The binder studied here is a 69-residue minibinder that covers a mostly helical face of a Stress responsive A/B Barrel Domain from Bacteroidota, along with the loops beside it and the edge of a nearby strand.

Target sequence: MKNASRRNFLITAAALTAGAAASAMPLVTMKANETAKYPVVHHVFFWLKNPSSTEDREKLIAGVKTLSKIETVRALRVGVVASTEKREVVDNSWAVSELIFFSDLEGQATYQTHPIHLEFIKNCSHLWEKVIVYDAVDV

The covered surface is mixed in character. Target residues A109, P115, L118 and I121 offer nonpolar patches, T110 and T113 add small polar groups, and charged residues stand around them: E106 and E119 are acidic, K122 is basic. E71, T72 and H114 lie in loops at one side, with W128 in another loop.

Starting binder sequence: NAREYRRRARRYLREARADPRLRKLHRQLRRIHRRQRRAFGPAEAYQSVALIYEIVQEHGATDDDEVLP

Structure prediction before any mutation:
Amino acid sequence: MKNASRRNFLITAAALTAGAAASAMPLVTMKANETAKYPVVHHVFFWLKNPSSTEDREKLIAGVKTLSKIETVRALRVGVVASTEKREVVDNSWAVSELIFFSDLEGQATYQTHPIHLEFIKNCSHLWEKVIVYDAVDV
Amino acid sequence: NAREYRRRARRYLREARADPRLRKLHRQLRRIHRRQRRAFGPAEAYQSVALIYEIVQEHGATDDDEVLP
């Protein structure tokens, strides 16, 4: 199940052209489980007051990146809308996304009121008009 | 600095305790102080209290539920 990222490795590993024997070595990937031990996900989407302002977008991105300094944040990804195929179920109206992984619910709770997070709010909350938060836990 | 945040936080806790409109905020600040102190130590806990109080006041709110995404 965790072997989804192995498709191109087999081609590279099989640079020897000795035939079918090289195809018998499927790679088991470890990468897919790096965050599996961090089952609490905090996923936030921001809409800018000024969506066409690259300056405001960059300030918000920089602000969100400071959250990785909080001790209970195990992983942080900051994103913008990807250029994937347009589909009705794909919401591409937001400006910046924040994806955070925690070890447990206490880690999320202490993050919420951590001084670094509060300074981010003080410095950046004027930039956005709307925020949506999806908190999830692995099953 | 850490000394200034502690002074501000202690003042804000007294102000919130004394104002009936801030009763919920006072309970929230005490709970937050205990949690943050256990997790990150006393200096960061006072900083959290001070910053939350100021954010709540800047938004014209009476508790932290309205202001923290």

The starting binder meets this surface with its second and third helices and its C-terminal tail. On helix 2, I32 touches T113, R35 pairs with E106, Q36 hydrogen-bonds around T110 and T113, and F40 lies against E71, T72, T110 and H114. On helix 3, Q47 and L51 contact P115, S48 hydrogen-bonds to the backbone of T113, I52 and I55 reach L118, and E54 pairs with K122. L68 and P69 close the tail over Q112 and I121. Each structure below is a model, and each verdict rests on a computed estimate of the interface, not on a laboratory measurement. Mutations are judged against the baseline, meaning the best design up to that point.

Y46F, on helix 3 of the binder, removes a hydroxyl group from an aromatic ring, and the modelled interface is essentially unchanged. Neither Y46 nor F46 has a lasting contact with the target, which probably explains why the swap matters so little. The baseline keeps Y46.

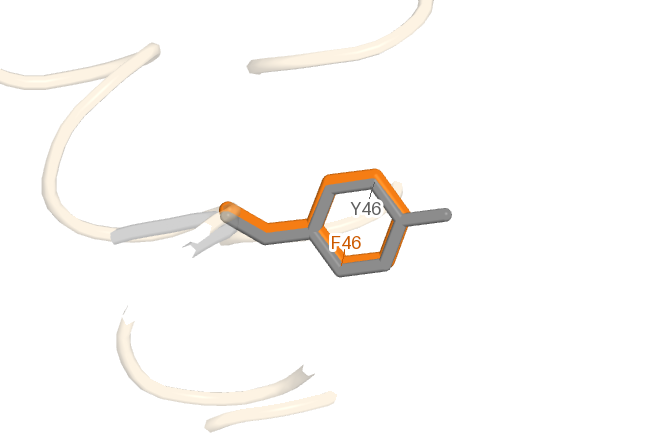
The Y46F mutation, with the old side chain in gray and the new one in orange; no target residue, which would be blue, is close enough to be drawn. These views use one predicted model apiece and draw its polar contacts as dashes; only those that persist from model to model count as bonds in the text.

The next design pairs E44A, at the start of helix 3, with D65S, in the C-terminal loop, and it ranks better than the baseline. E44 has only marginal contact with H114 and P115 of the target, whereas A44 rests against P115. Residue 65 has no steady target contact in either form. Some contacts elsewhere disappear, including one of Q36's hydrogen bonds to the T113 backbone. A small nonpolar side chain plausibly suits P115 better than a charged one, but the two mutations are not separated, so neither can be credited alone. Both are carried forward.

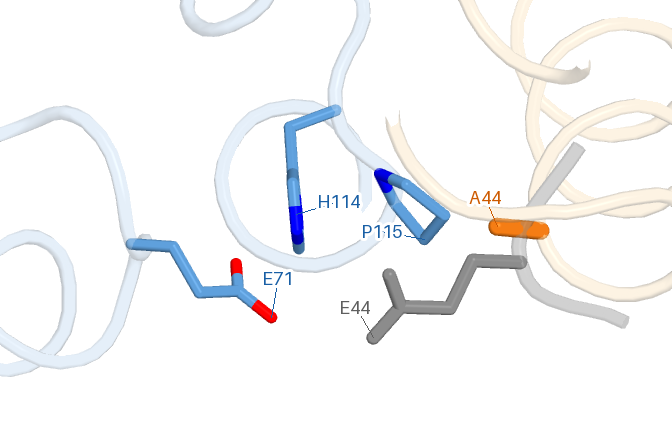
The E44A mutation near target residues E71, H114 and P115.

Q36L and L68W, one on helix 2 and one in the tail, are combined in a design that the calculation strongly disfavors. In the baseline, Q36 hydrogen-bonds to T113 and to the backbone of T110; L36 keeps only nonpolar contact with T113. W68 touches Q112, L118 and I121, but the backbone hydrogen bond from residue 68 to Q112 is gone. R35 also loses its contacts with A109 and T110. Leucine cannot replace the hydrogen bonds of glutamine, a likely part of the cost, though the share due to the tryptophan is unknown. The baseline stands.

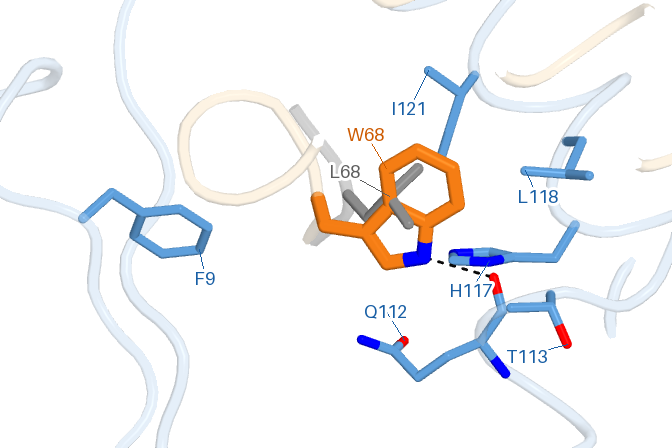
The L68W mutation among target residues F9, Q112, T113, H117, L118 and I121.

With S48D and E58G, both on helix 3, the modelled interface deteriorates severely. S48 hydrogen-bonds to the backbone of T113 in the baseline, while E58 lies only at the margin of K122. The model does not place this variant reliably on the target, so its new contacts cannot be read. Aspartate is larger than serine and charged, which may be poorly tolerated at a spot where serine fits closely; glycine also removes an acidic group near a lysine. The pair leaves those effects entangled, and neither mutation is kept.

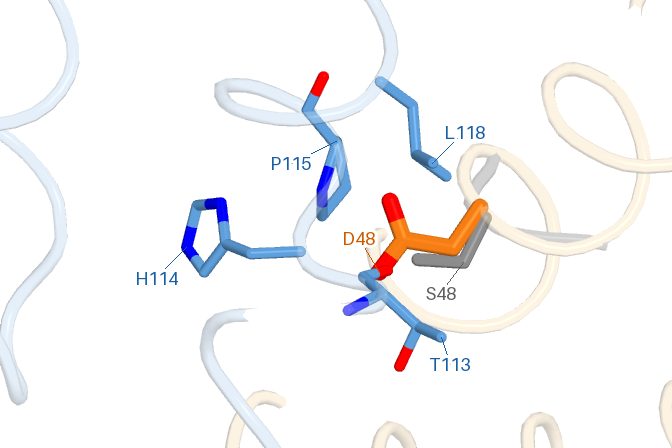
The S48D mutation, laid onto the earlier design's pose, near target residues T113, H114, P115 and L118.

E54K on helix 3 and L68K in the tail together make a design that ranks worse. E54 forms a salt bridge with K122 of the target, and K54 has no steady contact there. At position 68, the backbone hydrogen bond to Q112 survives, but the leucine's contact with I121 does not. The charge reversal sets lysine near lysine, a probable source of repulsion, while the second lysine gives up a nonpolar contact. Which loss weighs more cannot be told, and the baseline retains E54 and L68.

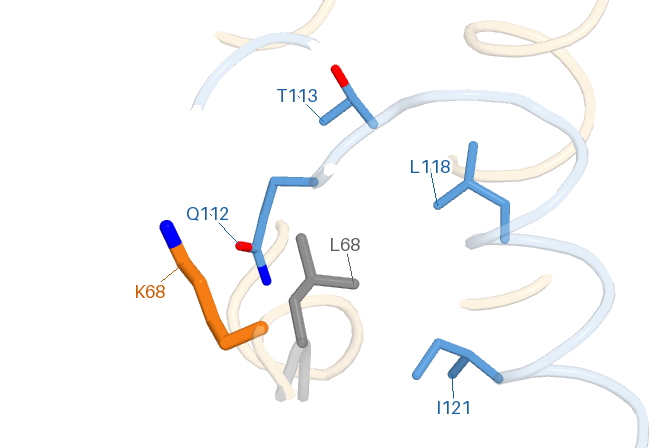
The L68K mutation near target residues Q112, T113, L118 and I121.

D64I replaces an acidic residue with a nonpolar one in the C-terminal loop, and the calculation favors it over the baseline. The contacts give no clear reason. Neither D64 nor I64 touches the target steadily, and L68 loses both its backbone hydrogen bond to Q112 and its contact with I121. P69 also gives up V131, while F40 regains T72. The gain is therefore a prediction without a visible cause at the interface. I64 joins A44 and S65 in the baseline.

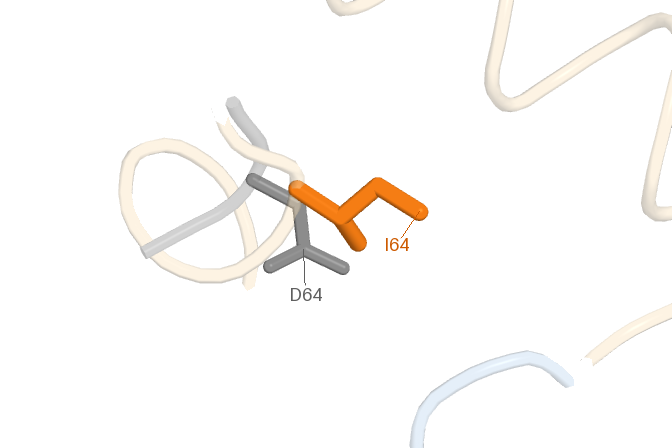
The D64I mutation, with no target residue close enough to be drawn.

A18R places a long, positively charged side chain on helix 1, and the design ranks level with the baseline. Neither alanine nor arginine reaches the target steadily at this position. The lack of contact is the likely reason for the lack of effect, and A18 remains.

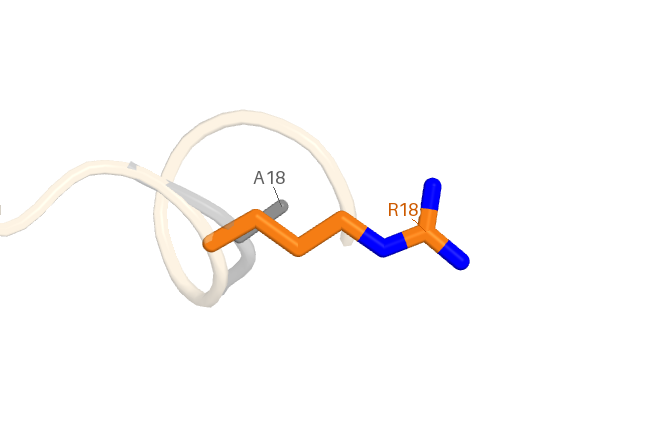
The A18R mutation, with no target residue close enough to be drawn.

F40H on helix 2 is tested together with L68I in the tail, and the result ranks worse. F40 spans E71, T72, T110 and H114 of the target; H40 keeps only H114. I68, by contrast, gains contacts with L118 and I121 but gives up Q112. Histidine is smaller and more polar than phenylalanine, so the reduced coverage at position 40 is a reasonable suspect, although the isoleucine may contribute. The baseline keeps both original residues.

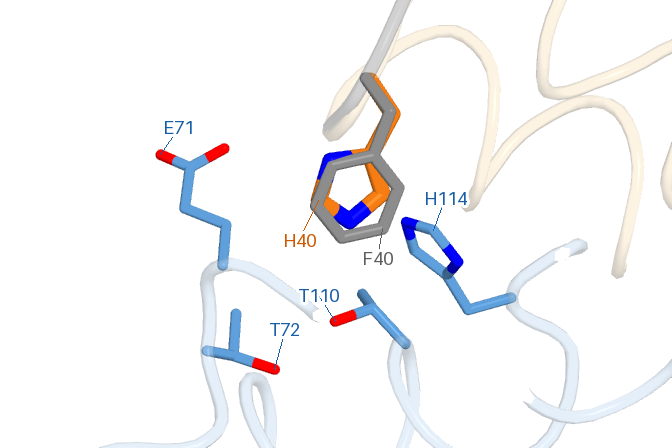
The F40H mutation near target residues E71, T72, T110 and H114.

L51F enlarges a nonpolar side chain in the middle of helix 3, and the modelled interface becomes far worse. L51 sits against P115, L118 and E119. F51 keeps L118 and E119 and adds K122, but loses P115. The disturbance spreads: R35 no longer pairs with E106, and Y5 on helix 1 loses a hydrogen bond to E119. The bulkier ring probably does not fit the space that leucine fills. L51 stays.

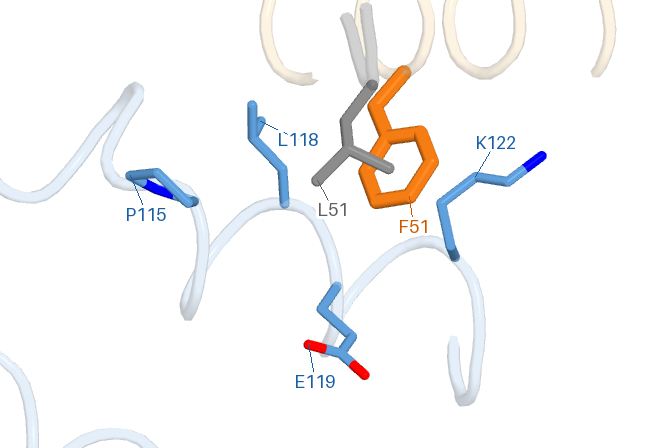
The L51F mutation near target residues P115, L118, E119 and K122.

H26R changes a residue on helix 2 to a longer, positively charged one, and the ranking barely moves. Position 26 has no steady target contact before or after the change. As with other residues that point away from the target, the identity of the side chain seems to matter little to the predicted interface. H26 is retained.

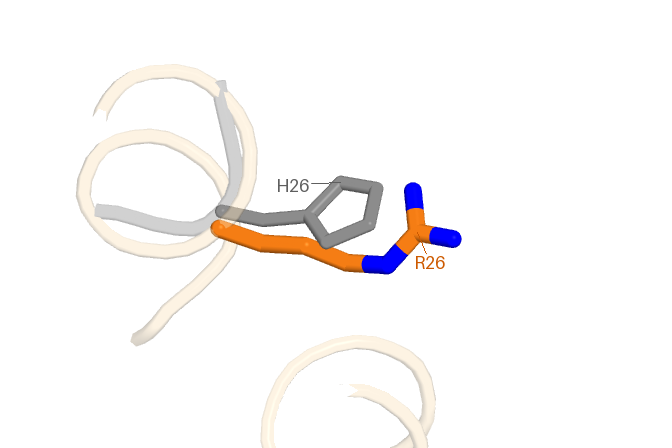
The H26R mutation, with no target residue close enough to be drawn.

A44N returns a polar side chain, this time uncharged, to the start of helix 3, and the design performs about as well as the baseline. A44 touches P115; N44 keeps that contact and adds a hydrogen bond to H114. Elsewhere, Y5 loses its hydrogen bond to E119 and L68 its contact with Q112, while P69 gains a backbone hydrogen bond to Q112. The local gain may simply be offset by these losses. A44 is kept.

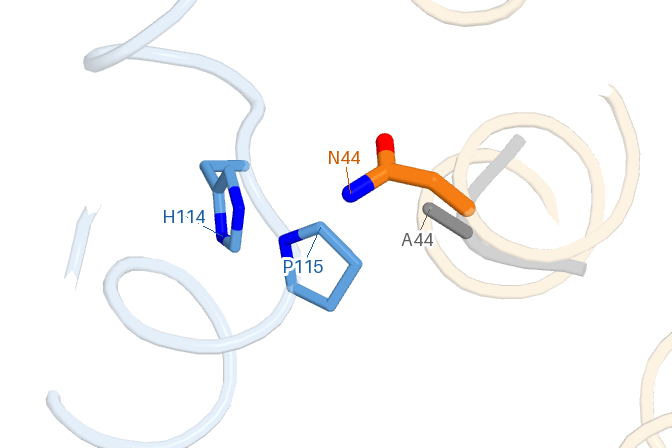
The A44N mutation near target residues H114 and P115.

Q47L, also on helix 3, exchanges a polar side chain for a nonpolar one of similar size, and the calculation disfavors it heavily. Both Q47 and L47 touch P115, so the local contact is preserved. The only recorded loss is the hydrogen bond between Y5 and E119, which is also absent from the A44N design that held its rank. The contacts therefore do not account for so large a drop, and Q47 remains.

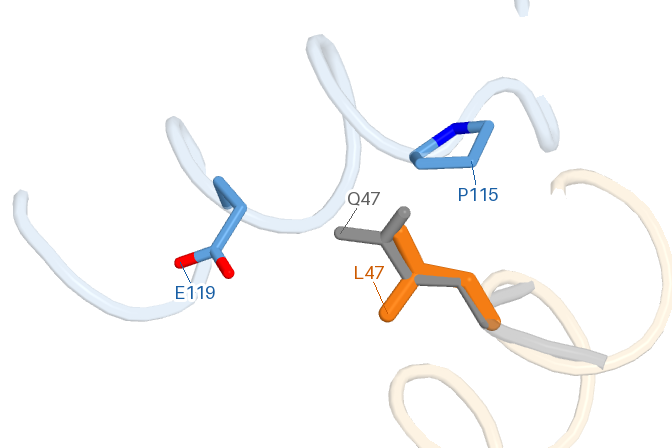
The Q47L mutation near target residues P115 and E119.

L51K puts a charged side chain at the same central position as L51F, and the modelled interface deteriorates, though less than with phenylalanine. K51 retains P115 and L118 and forms a salt bridge with E119. In exchange, Y5 loses its hydrogen bond to E119 and E54 loses its salt bridge with K122. A new charge pair evidently does not make up for the change in this calculation, perhaps because lysine is a poor substitute for leucine beside nonpolar residues. L51 is again preserved.

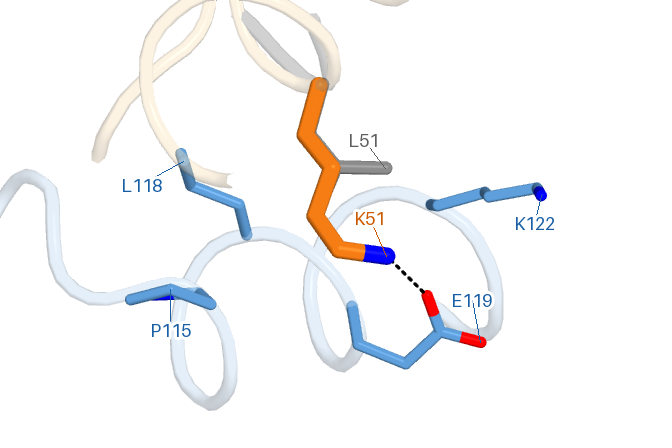
The L51K mutation near target residues P115, L118, E119 and K122.

I52K gives helix 3 a long, charged side chain where a nonpolar one faces T113 and L118, and the design ranks far worse. The model offers no dependable placement for the variant, so its contacts are left unread. Lysine's charge is a likely problem next to the nonpolar L118. The baseline keeps I52.

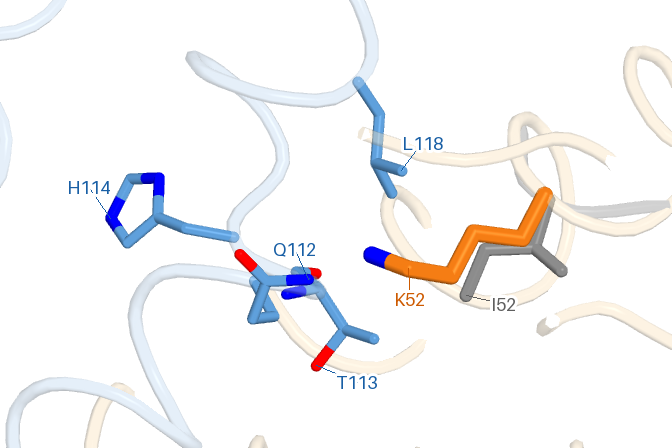
The I52K mutation, laid onto the earlier design's pose, near target residues Q112, T113, H114 and L118.

I55S shortens a nonpolar side chain one helical turn below L51 and makes it polar, and the predicted interface suffers badly. I55 covers L118, I121 and the side of K122; S55 has no steady target contact. The salt bridge between E54 and K122 also disappears, as does P69's contact with W128. Serine is too small and too polar to replace the isoleucine's nonpolar contacts, which offers a plausible reason for the decline. I55 stays in the baseline.

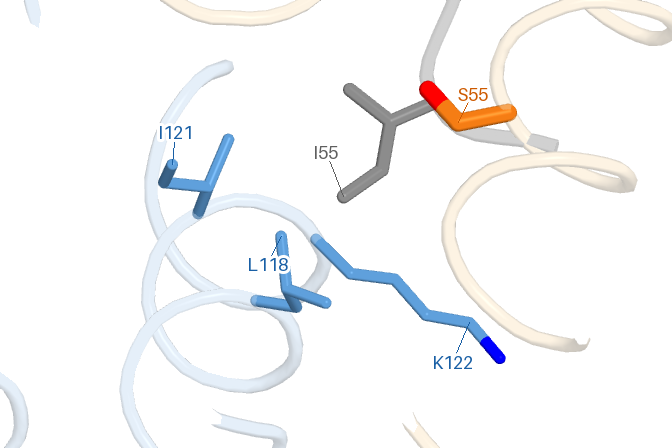
The I55S mutation near target residues L118, I121 and K122.

A44L and E54R, both on helix 3, are made together, and the design ranks worse than the baseline. L44 touches H114 as well as P115, so position 44 gains contact. E54, however, gives up its salt bridge with K122, and R54 has no steady contact in its place. I55 also loses K122. Setting arginine near the target's lysine is probably unfavorable, but the combined test cannot clear the larger leucine of blame. Neither mutation is adopted.

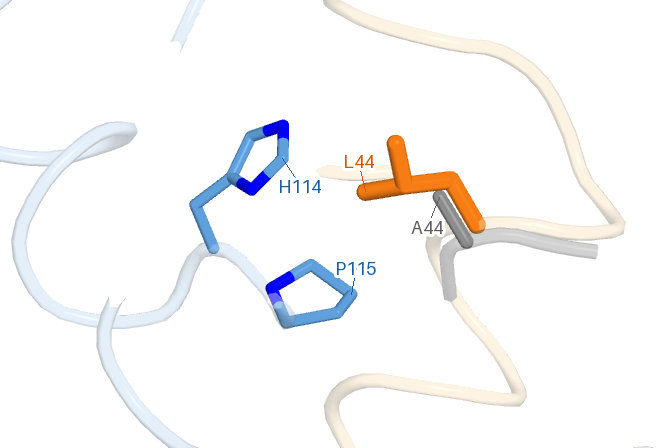
The A44L mutation near target residues H114 and P115.

I52A trims the helix 3 side chain that faces T113 and L118, and the modelled interface improves on the baseline. Contact is reduced: A52 has only a slight touch on L118, and A39, F40 and A44 each lose a contact as well. One addition is a hydrogen bond from H59 to S125. The small alanine may relieve crowding, a reading that also agrees with the failure of the long lysine here, but the contacts do not prove it. A52 enters the baseline.

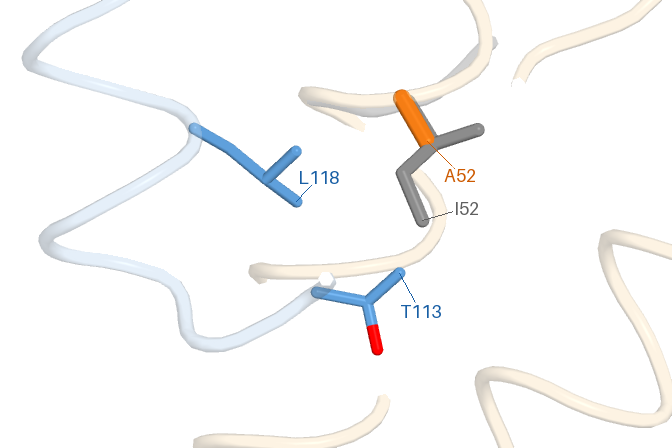
The I52A mutation near target residues T113 and L118.

F40Y adds a hydroxyl group to the aromatic ring on helix 2, and the design ranks on a par with the baseline. Y40 keeps every contact of F40, with E71, T110 and H114, and adds a hydrogen bond to T110. Retaining the aromatic ring probably preserves what matters, while the extra hydrogen bond brings no visible advantage in the ranking. F40 remains.

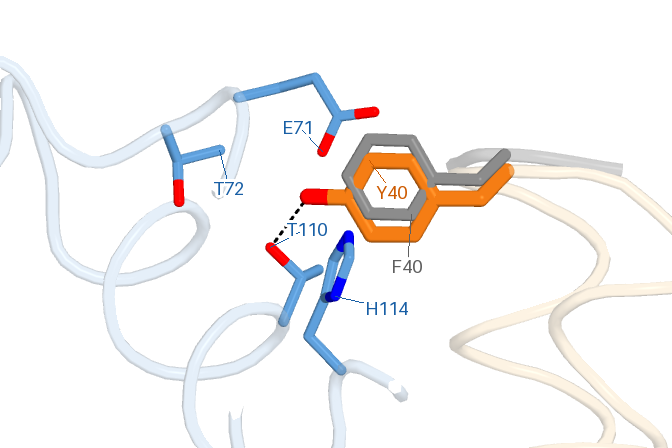
The F40Y mutation near target residues E71, T72, T110 and H114.

The best design overall therefore carries E44A, D65S, D64I and I52A, and it ranks far better than the starting binder.

Best binder sequence: NAREYRRRARRYLREARADPRLRKLHRQLRRIHRRQRRAFGPAAAYQSVALAYEIVQEHGATDISEVLP

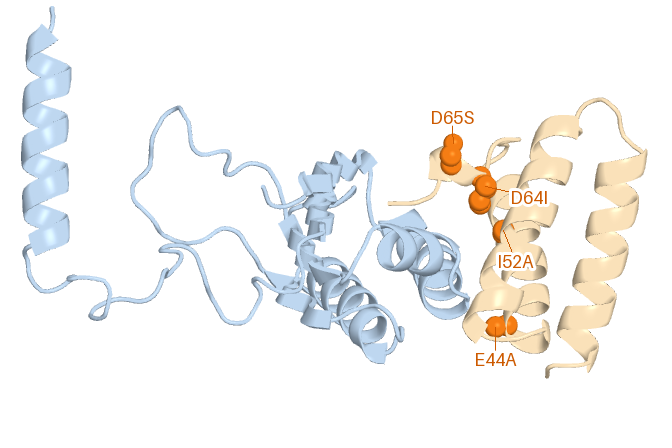
The whole complex, with the target in pale blue, the binder in pale orange and the side chains that differ from the start shown as orange spheres.

The predictions favor a binder whose helix 3 presents a nonpolar stripe to the target. Leucine at position 51 serves P115 and L118 better than either phenylalanine or lysine, and a large nonpolar residue at 55 is preferred to serine over L118 and I121. Position 52 is different: alanine is favored over isoleucine, and lysine is strongly disfavored, so close approach to the target does not always call for a large side chain. At position 44, alanine and asparagine rank alike; the original glutamate and the larger leucine did less well, but only in comparisons that involved a second mutation.

Polar positions need similar care. Q47 is worth keeping even though its contacts do not show why. S48 hydrogen-bonds to the T113 backbone and Q36 to T113 and the T110 backbone, so both are sensible to preserve, though each was tested only alongside another change. Around the target's K122, acidic residues at 54 and 58 form salt bridges in the best model. Lysine or arginine at 54 appears unwise, again with the doubt that comes from paired mutations. R35, opposite E106, was never varied, but its charge suits that partner.

On helix 2, position 40 favors an aromatic ring, with phenylalanine and tyrosine equivalent; histidine looks weaker, although L68I accompanied it. In the tail, L68 is the cautious choice, since tryptophan, lysine and isoleucine all appeared in lower-ranked designs, each with a partner mutation. D64I helps the prediction for reasons the contacts do not reveal, and the part played by D65S is unresolved. Changes at positions 18, 26 and 46, which lack steady contact with the target, have little effect. For this target, the calculations favor leaving such sites alone and attending to the fit of helix 3, the aromatic residue at 40 and the acidic residues facing K122.